Client: A histidine on one of the target's helices stands out at this site. The target is a bacterial thioredoxin family protein, and the binder is a nanobody.

Target: MTLSKSAIESPVTLVVYGREECHLCQNMIADLHELQGRLHFQIKLVDIDNDTELTARYGVRIPVLVVDGEEICHYHLNPIALDAYFARIR

Starting nanobody: QLQLVESGGGLVQAGGSMRLSCAASGFISIDEMGWHRQAPGKQRELVAYINYGSVDYDDSVKGRFTISRDNTKNTVYLQMNSLKVEDTAVYYCAALVGTFKGDKTYWGQGTQVTVSS

The predicted pose of the binder on its target:
């Protein structure tokens, strides 16, 4: 028995590149969940340690927030940059 | 480590109402929260769930039960009205958490709801 999560219509997907045991990553995720009260998106978490190219590219920059291939911010959530993205796609 | 604590269960007469609460403790951003129930001799079944975009209910409780969530407290509520003897079960809070290592479901210990005729 599990919660049903696959039946939810998929809005814009925000991708967070990071790793488990990363305080900044958890902070960014928490901030994103708070923003879900006013912005409609879902969050996808990508473990950079599953891919040596991602580890090399992002290992000292995580967390990195990406949407539609565009980096919005890294280390800390930038709500202004995220709001600007959503304003562009309306 | 996320922990879920249910409260609010007990004994109620048919036709009555009861409100269950489930508080999540520990630091974790939670994707979905919900309620399942398990009656004696039956498998655990979904009752209701809530995420950031929608709510859904099992057909057997639609119109009688309402799920709600206080995002600022990581707390989910189940308002149960017009209770029937068939609603008697242990009710379990559940939380779905996305992690970098995959999704994980956390369960509370359960709270007994008994509806007497």
């Amino acid at each position: 028995m599990t919660l049903s999560k696959s039946a939810i219509e998929s809005p814009v997907t925000l991708v967070v590149y990071g790793r488990e045991e990363c305080h900044l990553c958890q902070n960014m995720i928490a901030d994103l969940h708070e923003l879900q009260g006013r912005l409609h998106f879902q969050i996808k978490l990508v473990d950079i340690d599953n891919d040596t190219e991602l580890t090399a590219r992002y290992g000292v920059r995580i967390p990195v927030l990406v949407v539609d291939g565009e980096e919005i911010c890294h280390y800390h959530l930038n709500p202004i940059a995220l709001d600007a993205y959503f304003a562009r796609i309306r | 480590q996320l922990q879920l604590v249910e409260s609010g269960g007990g004994l109620v007469q048919a036709g009555g109402s009861m409100r269950l609460s489930c508080a999540a403790s520990g630091f974790i951003s939670i994707d979905e929260m919900g309620w399942h129930r398990q009656a004696p001799g039956k498998q655990r079944e979904l009752v209701a769930y809530i995420n950031y975009g929608s709510v859904d209910y099992d057909d057997s409780v639609k119109g009688r039960f309402t799920i709600s969530r206080d995002n600022t407290k990581n707390t989910v509520y189940l308002q149960m009205n017009s209770l029937k003897v068939e609603d008697t079960a242990v009710y379990y809070c559940a939380a779905l958490v996305g992690t970098f290592k995959g999704d994980k479901t956390y369960w509370g210990q359960g709270t007994q709801v008994t509806v007497s005729s």

How do they meet?

Consultant: That is target His33, numbering each chain sequentially rather than by an antibody scheme. The binder meets it with Ser29 and Asp31 of CDR1 and Tyr52 of CDR2. In CDR3, Phe100 lies among target residues including Val16, Ile29 and Leu45, while Lys101 forms a salt bridge with target Asp47. Nothing here is measured; all structures and effects on binding are a model's predictions.

Client: Suppose I claim the Tyr49Asn mutant binds better than the start. Do you agree?

Consultant: I agree, it is predicted to bind better. Tyr49 in CDR2 rests against target Ser4, whereas asparagine makes no lasting contact. The contacts don't explain the gain, though the ring may crowd the target's N-terminal segment. This mutant becomes the running best.

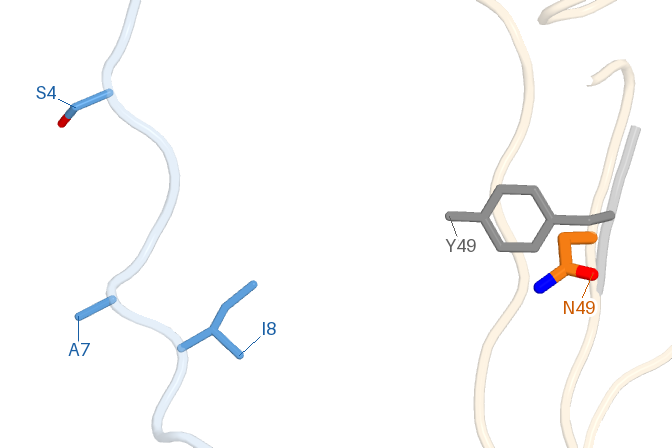
Tyr49Asn beside target Ser4, Ala7 and Ile8, with the old side chain gray, the new one orange and target residues blue. Only one of the repeated predictions is pictured each time, with dashes for its possible hydrogen bonds; the text follows the consensus of the predictions, so the two can differ.

Client: Following Met33Ile, how does the binder compare with the running best?

Consultant: It is predicted to bind worse. Neither side chain at this CDR1 position keeps contact with the target. Binder Ile28 newly meets target Gln26, which doesn't explain a decline. Methionine stays.

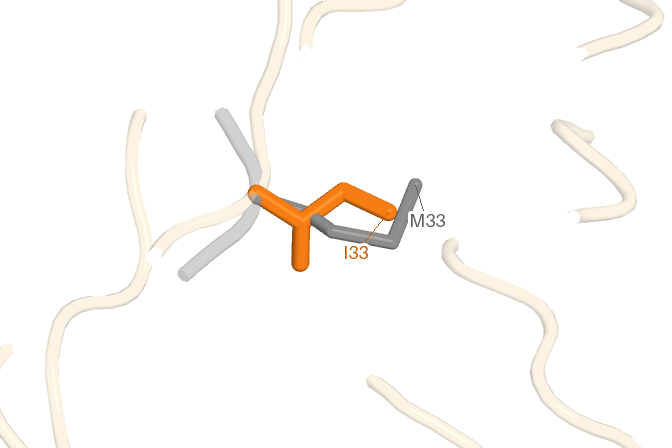
Met33Ile, with no target residue close enough to draw.

Client: Would you expect Ile30Tyr with Asp31Tyr to destabilise the complex?

Consultant: Yes, I expect so. Binder Ile30 only grazes target His33, while Tyr30 lies against target Gln36 and hydrogen bonds to His40. Tyr31 keeps the aspartate's hydrogen bond to His33. However, the pose shifts, and binder Ser29 loses its packing against target Ala30 and its hydrogen bond to His33. The two rings may not fit the earlier arrangement, but neither can be singled out.

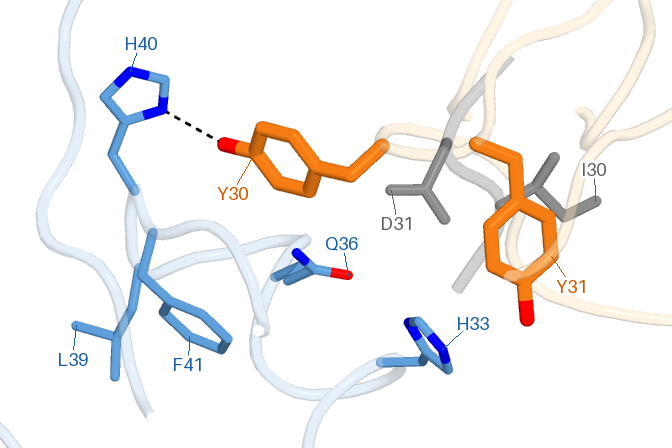
Ile30Tyr and Asp31Tyr near target His33, Gln36 and His40, with the old binder laid onto the new pose.

Client: Does Asp31His strengthen binding?

Consultant: No, predicted binding gets weaker. The hydrogen bond to target His33 gives way to a glancing contact with target Ile43, and binder Ser29 again loses its contacts. Binder Ile28 gains target Ile29 and Ala30, and binder Glu32 bonds to the backbone of target Ser4, apparently without compensating. A small carboxylate probably suits the target's imidazole better than a second imidazole does.

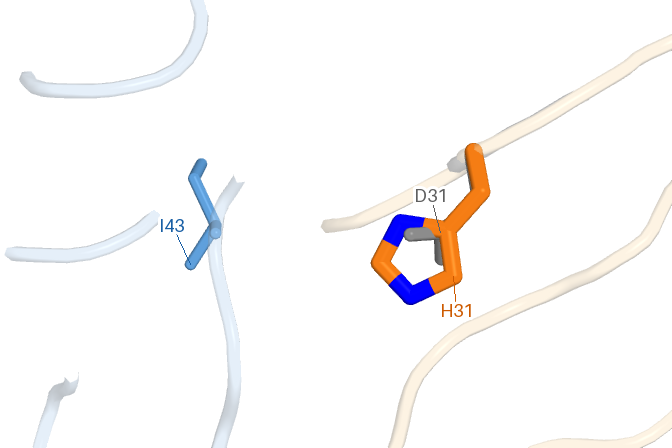
Asp31His near target Ile43, with the old binder laid onto the new pose.

Client: Does Ile30Leu leave binding unchanged?

Consultant: No, computed binding goes down. Both isomers merely brush target His33, yet the pose moves, binder Ser29 and Asp31 lose their hydrogen bonds to it, and Ser29 leaves target Ala30. Isoleucine's branch next to the backbone may help shape CDR1.

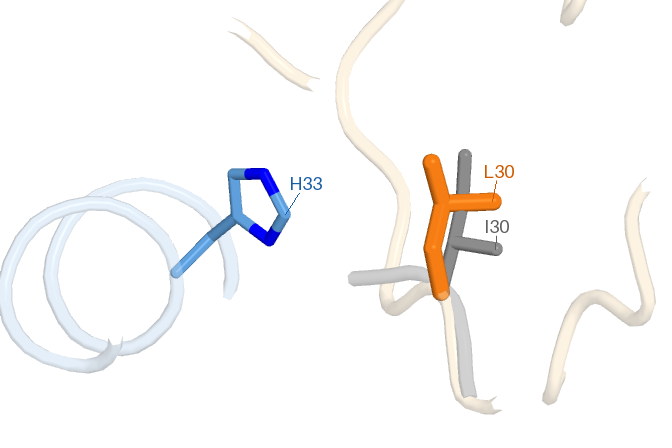
Ile30Leu near target His33, with the old binder laid onto the new pose.

Client: Has the mutant with Ser29Leu and Lys101Tyr improved on the running best?

Consultant: No, predicted binding declines sharply. No reliable pose emerges, so the new contacts are unknown. The mutations remove the hydroxyl that bonds to target His33 and the charge that pairs with target Asp47, beside Glu20. Losing a cation near two acids could be costly, but this mutant cannot separate the two effects.

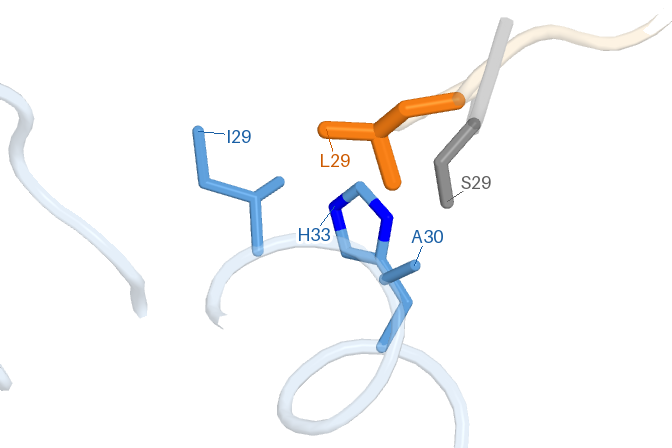
Ser29Leu near target Ile29, Ala30 and His33, with the mutant laid onto the earlier design's pose.

Client: Take the claim that Gly98Asn makes a better binder. Agree or disagree?

Consultant: Disagree; it is modelled to bind worse. Glycine and asparagine at this CDR3 position both just skim target Leu45. An amide beside a hydrocarbon side chain may shed water without earning a hydrogen bond.

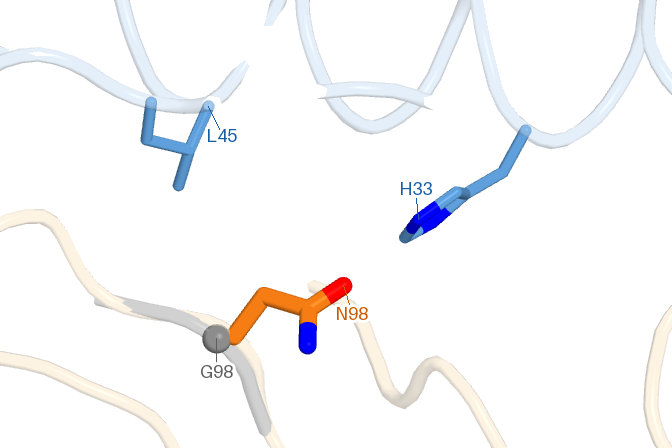
Gly98Asn near target His33 and Leu45.

Client: Following Asp31Tyr alone, how does binding compare?

Consultant: It is predicted to be far worse. Aspartate hydrogen bonds to target His33, while the mutant has no trustworthy pose to inspect. As with histidine, a ring seems a poor substitute for the short acid.

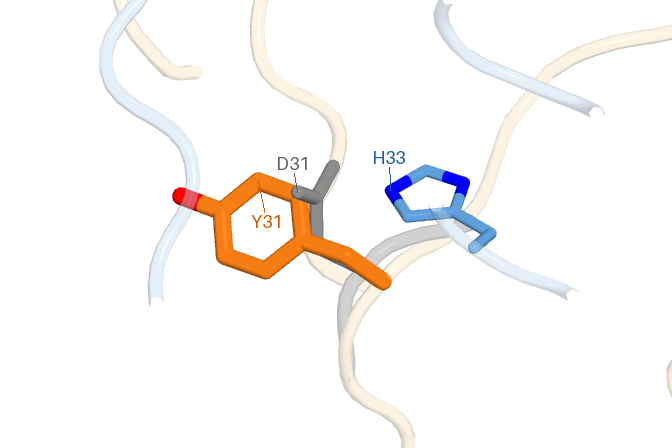
Asp31Tyr near target His33, with the mutant laid onto the earlier design's pose.

Client: Would you expect Met33Ile with Gly98Leu to destabilise the complex?

Consultant: No, I expect it to be stabilised. Leu98 packs against target Ile43 and Leu45, a hydrophobic strand surface that glycine hardly reaches. Binder Ile33 still has no steady contact. Elsewhere, binder Asp56 gains a hydrogen bond to the backbone of target Lys5, and binder Ser29 leaves target Ala30. Since Met33Ile alone fares worse, the leucine probably supplies the gain. Both mutations enter the running best.

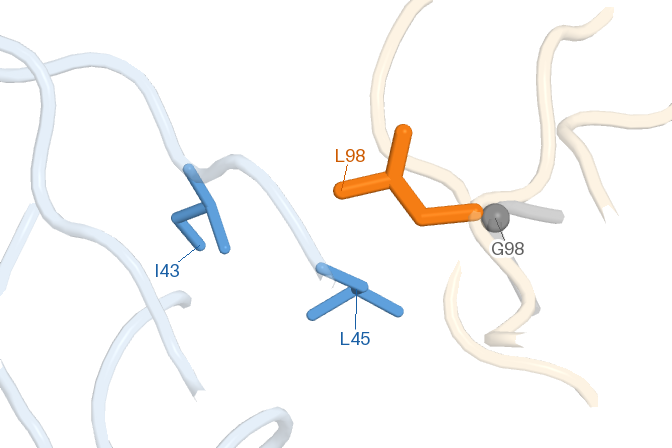
Gly98Leu beside target Ile43 and Leu45.

Client: Does Tyr52Arg with Asp58Gln strengthen binding?

Consultant: No, predicted binding stays about the same. Tyr52 only grazes target Gln36 in the running best; arginine packs against it and His33, and bonds to the His33 backbone. But Gln58 gives up the aspartate's salt bridge with target Lys5, and binder Asp56 loses its bond to that residue's backbone. Gains and losses may cancel, and neither mutation is kept.

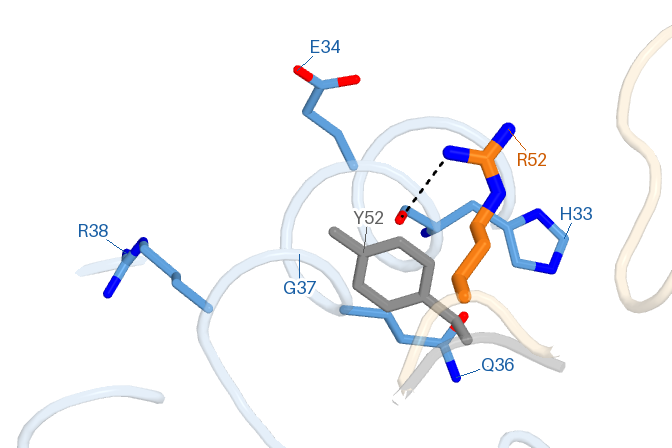
Tyr52Arg near target His33, Glu34 and Gln36.

Client: Does Ser29Leu alone leave binding unchanged?

Consultant: Yes, it is predicted to be about unchanged. A hydrogen bond to target His33 is traded for nonpolar contact with target Ala30, and binder Tyr52 gains contact with His33. Serine stays. This tolerance casts suspicion on Lys101Tyr in the earlier pair, although the background differs.

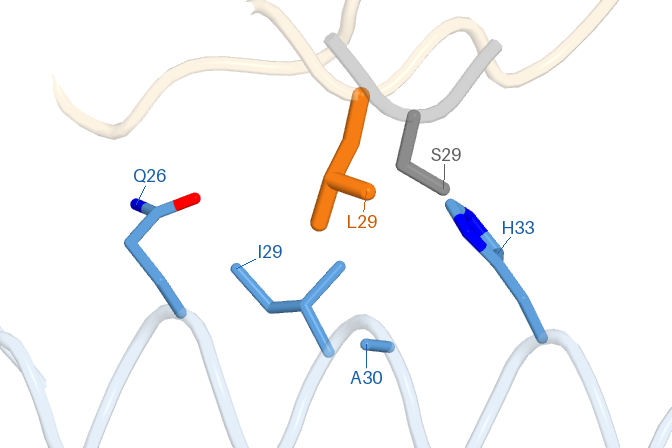
Ser29Leu near target Gln26, Ile29, Ala30 and His33.

Client: Compared with the running best, has Phe100Gln improved binding?

Consultant: No, modelled binding declines steeply. Phe100 nestles among target Val16, Cys25, Ile29, Gly18 to Glu20 and Leu45 to Asp47, with a backbone hydrogen bond to Glu20. The glutamine mutant cannot be placed reliably. A flexible polar amide presumably cannot replace a ring in this largely hydrophobic pocket.

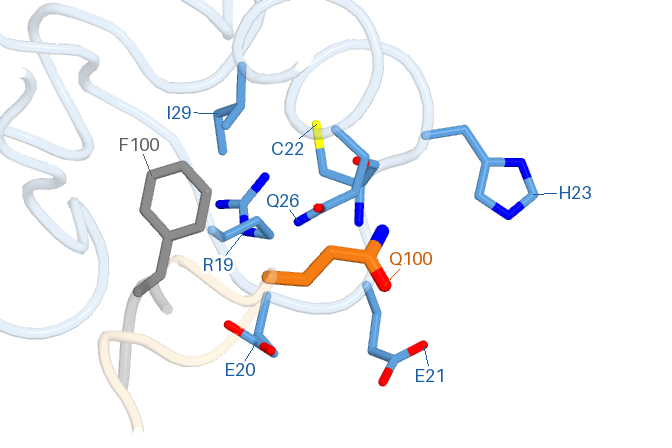
Phe100Gln near target Arg19, Glu20 and Ile29, with the mutant laid onto the earlier design's pose.

Client: Suppose I claim Asp31Tyr improves the present running best. Do you agree?

Consultant: I disagree; it is computed to bind worse. Tyrosine only brushes target His33 and Gln36, and the aspartate's hydrogen bond is gone. The preference for aspartate holds in this background too.

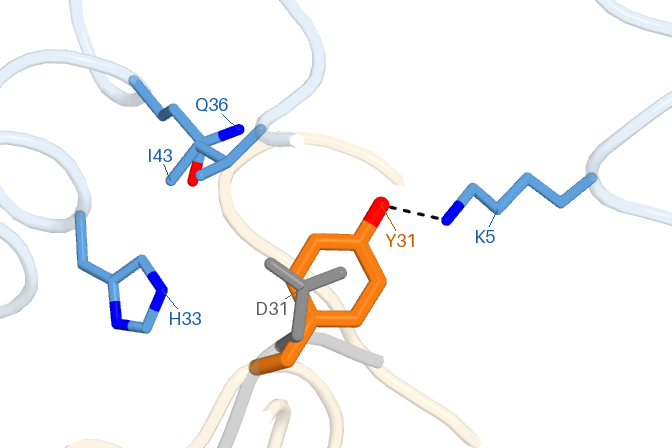
Asp31Tyr near target Lys5, His33, Gln36 and Ile43.

Client: Following Phe100Ile, how does the binder compare?

Consultant: It is predicted to bind far worse, with no dependable pose. Isoleucine is hydrophobic, so that property alone seems insufficient. The pocket around target Val16, Ile29 and Leu45 probably needs the reach and flat shape of the ring.

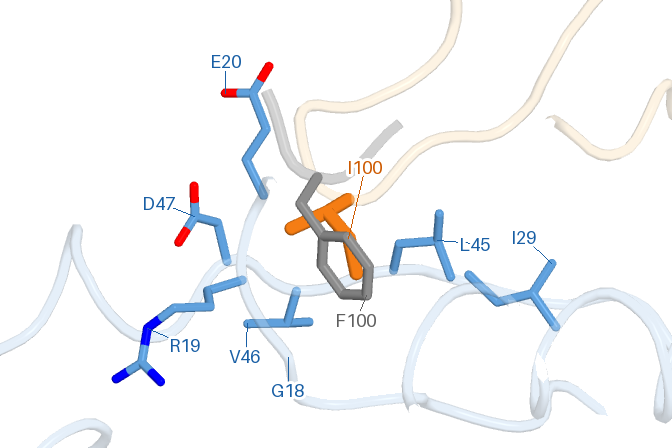
Phe100Ile near target Gly18, Glu20, Ile29 and Leu45.

Client: Would you expect Asn51Lys to destabilise the complex?

Consultant: No, it is predicted to be stabilised. Asn51 in CDR2 scarcely reaches target Ser4, whereas lysine hydrogen bonds to target Thr2, probably helped by its length. Binder Ser29 also regains target Ala30, and binder Tyr52 settles against target His40. This mutant becomes the running best.

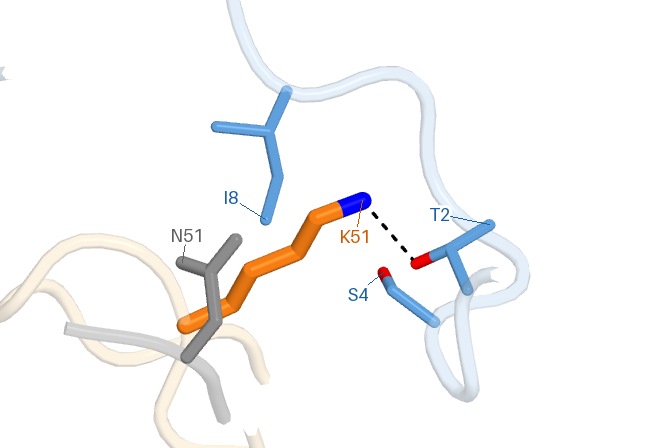
Asn51Lys near target Thr2, Ser4 and Ile8.

Client: Does Ala95Phe strengthen binding?

Consultant: No, computed binding gets weaker. Ala95 in CDR3 lightly touches target Leu3, while phenylalanine finds no steady partner. Binder Ser29 loses target Ala30 and His33, and binder Asp56 loses a hydrogen bond to target Ser4. Such scattered losses suggest that the added bulk disturbs how the loops sit. Alanine stays.

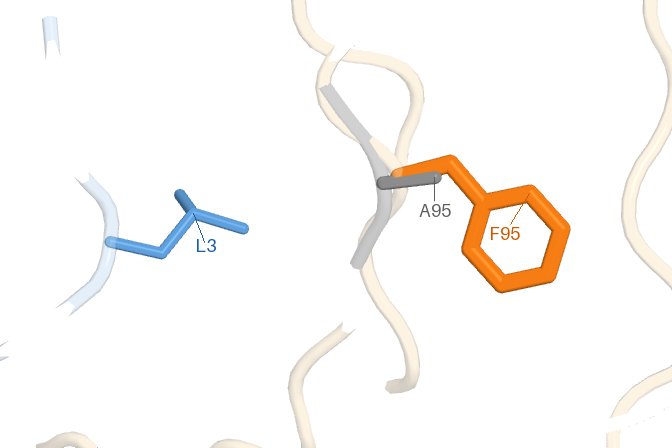
Ala95Phe near target Leu3.

Client: Which design is best overall?

Consultant: The one carrying Met33Ile, Tyr49Asn, Asn51Lys and Gly98Leu. It is predicted to bind far better than the start, with a confidently modelled interface.

Its sequence: QLQLVESGGGLVQAGGSMRLSCAASGFISIDEIGWHRQAPGKQRELVANIKYGSVDYDDSVKGRFTISRDNTKNTVYLQMNSLKVEDTAVYYCAALVLTFKGDKTYWGQGTQVTVSS

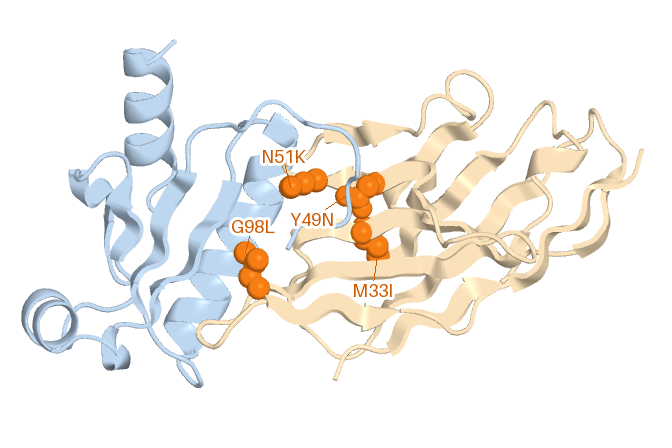
The final complex, with the target pale blue, the binder pale orange and the side chains that differ from the start as orange spheres.

Client: What does this target want from a binder?

Consultant: In CDR3, the predictions favor phenylalanine at 100 to fill the pocket and leucine at 98 to cover target Ile43 and Leu45. Lysine at 101 probably helps through target Asp47, though it is never changed alone. In CDR1, they favor aspartate at 31 to bond with target His33 and isoleucine at 30, while 29 accepts serine or leucine.

Toward the target's N-terminal segment, they favor a long hydrogen bond donor, lysine, at binder position 51, and asparagine over tyrosine at 49. In the final model, binder Glu32, Asp56 and Asp58 add polar links to target Thr2, Ser4 and Lys5 respectively, and binder Leu96 covers target Met1 and Leu3.

They disfavor glutamine or isoleucine at binder position 100, rings at 31 or 95, asparagine at 98, and even the mild swap to leucine at 30.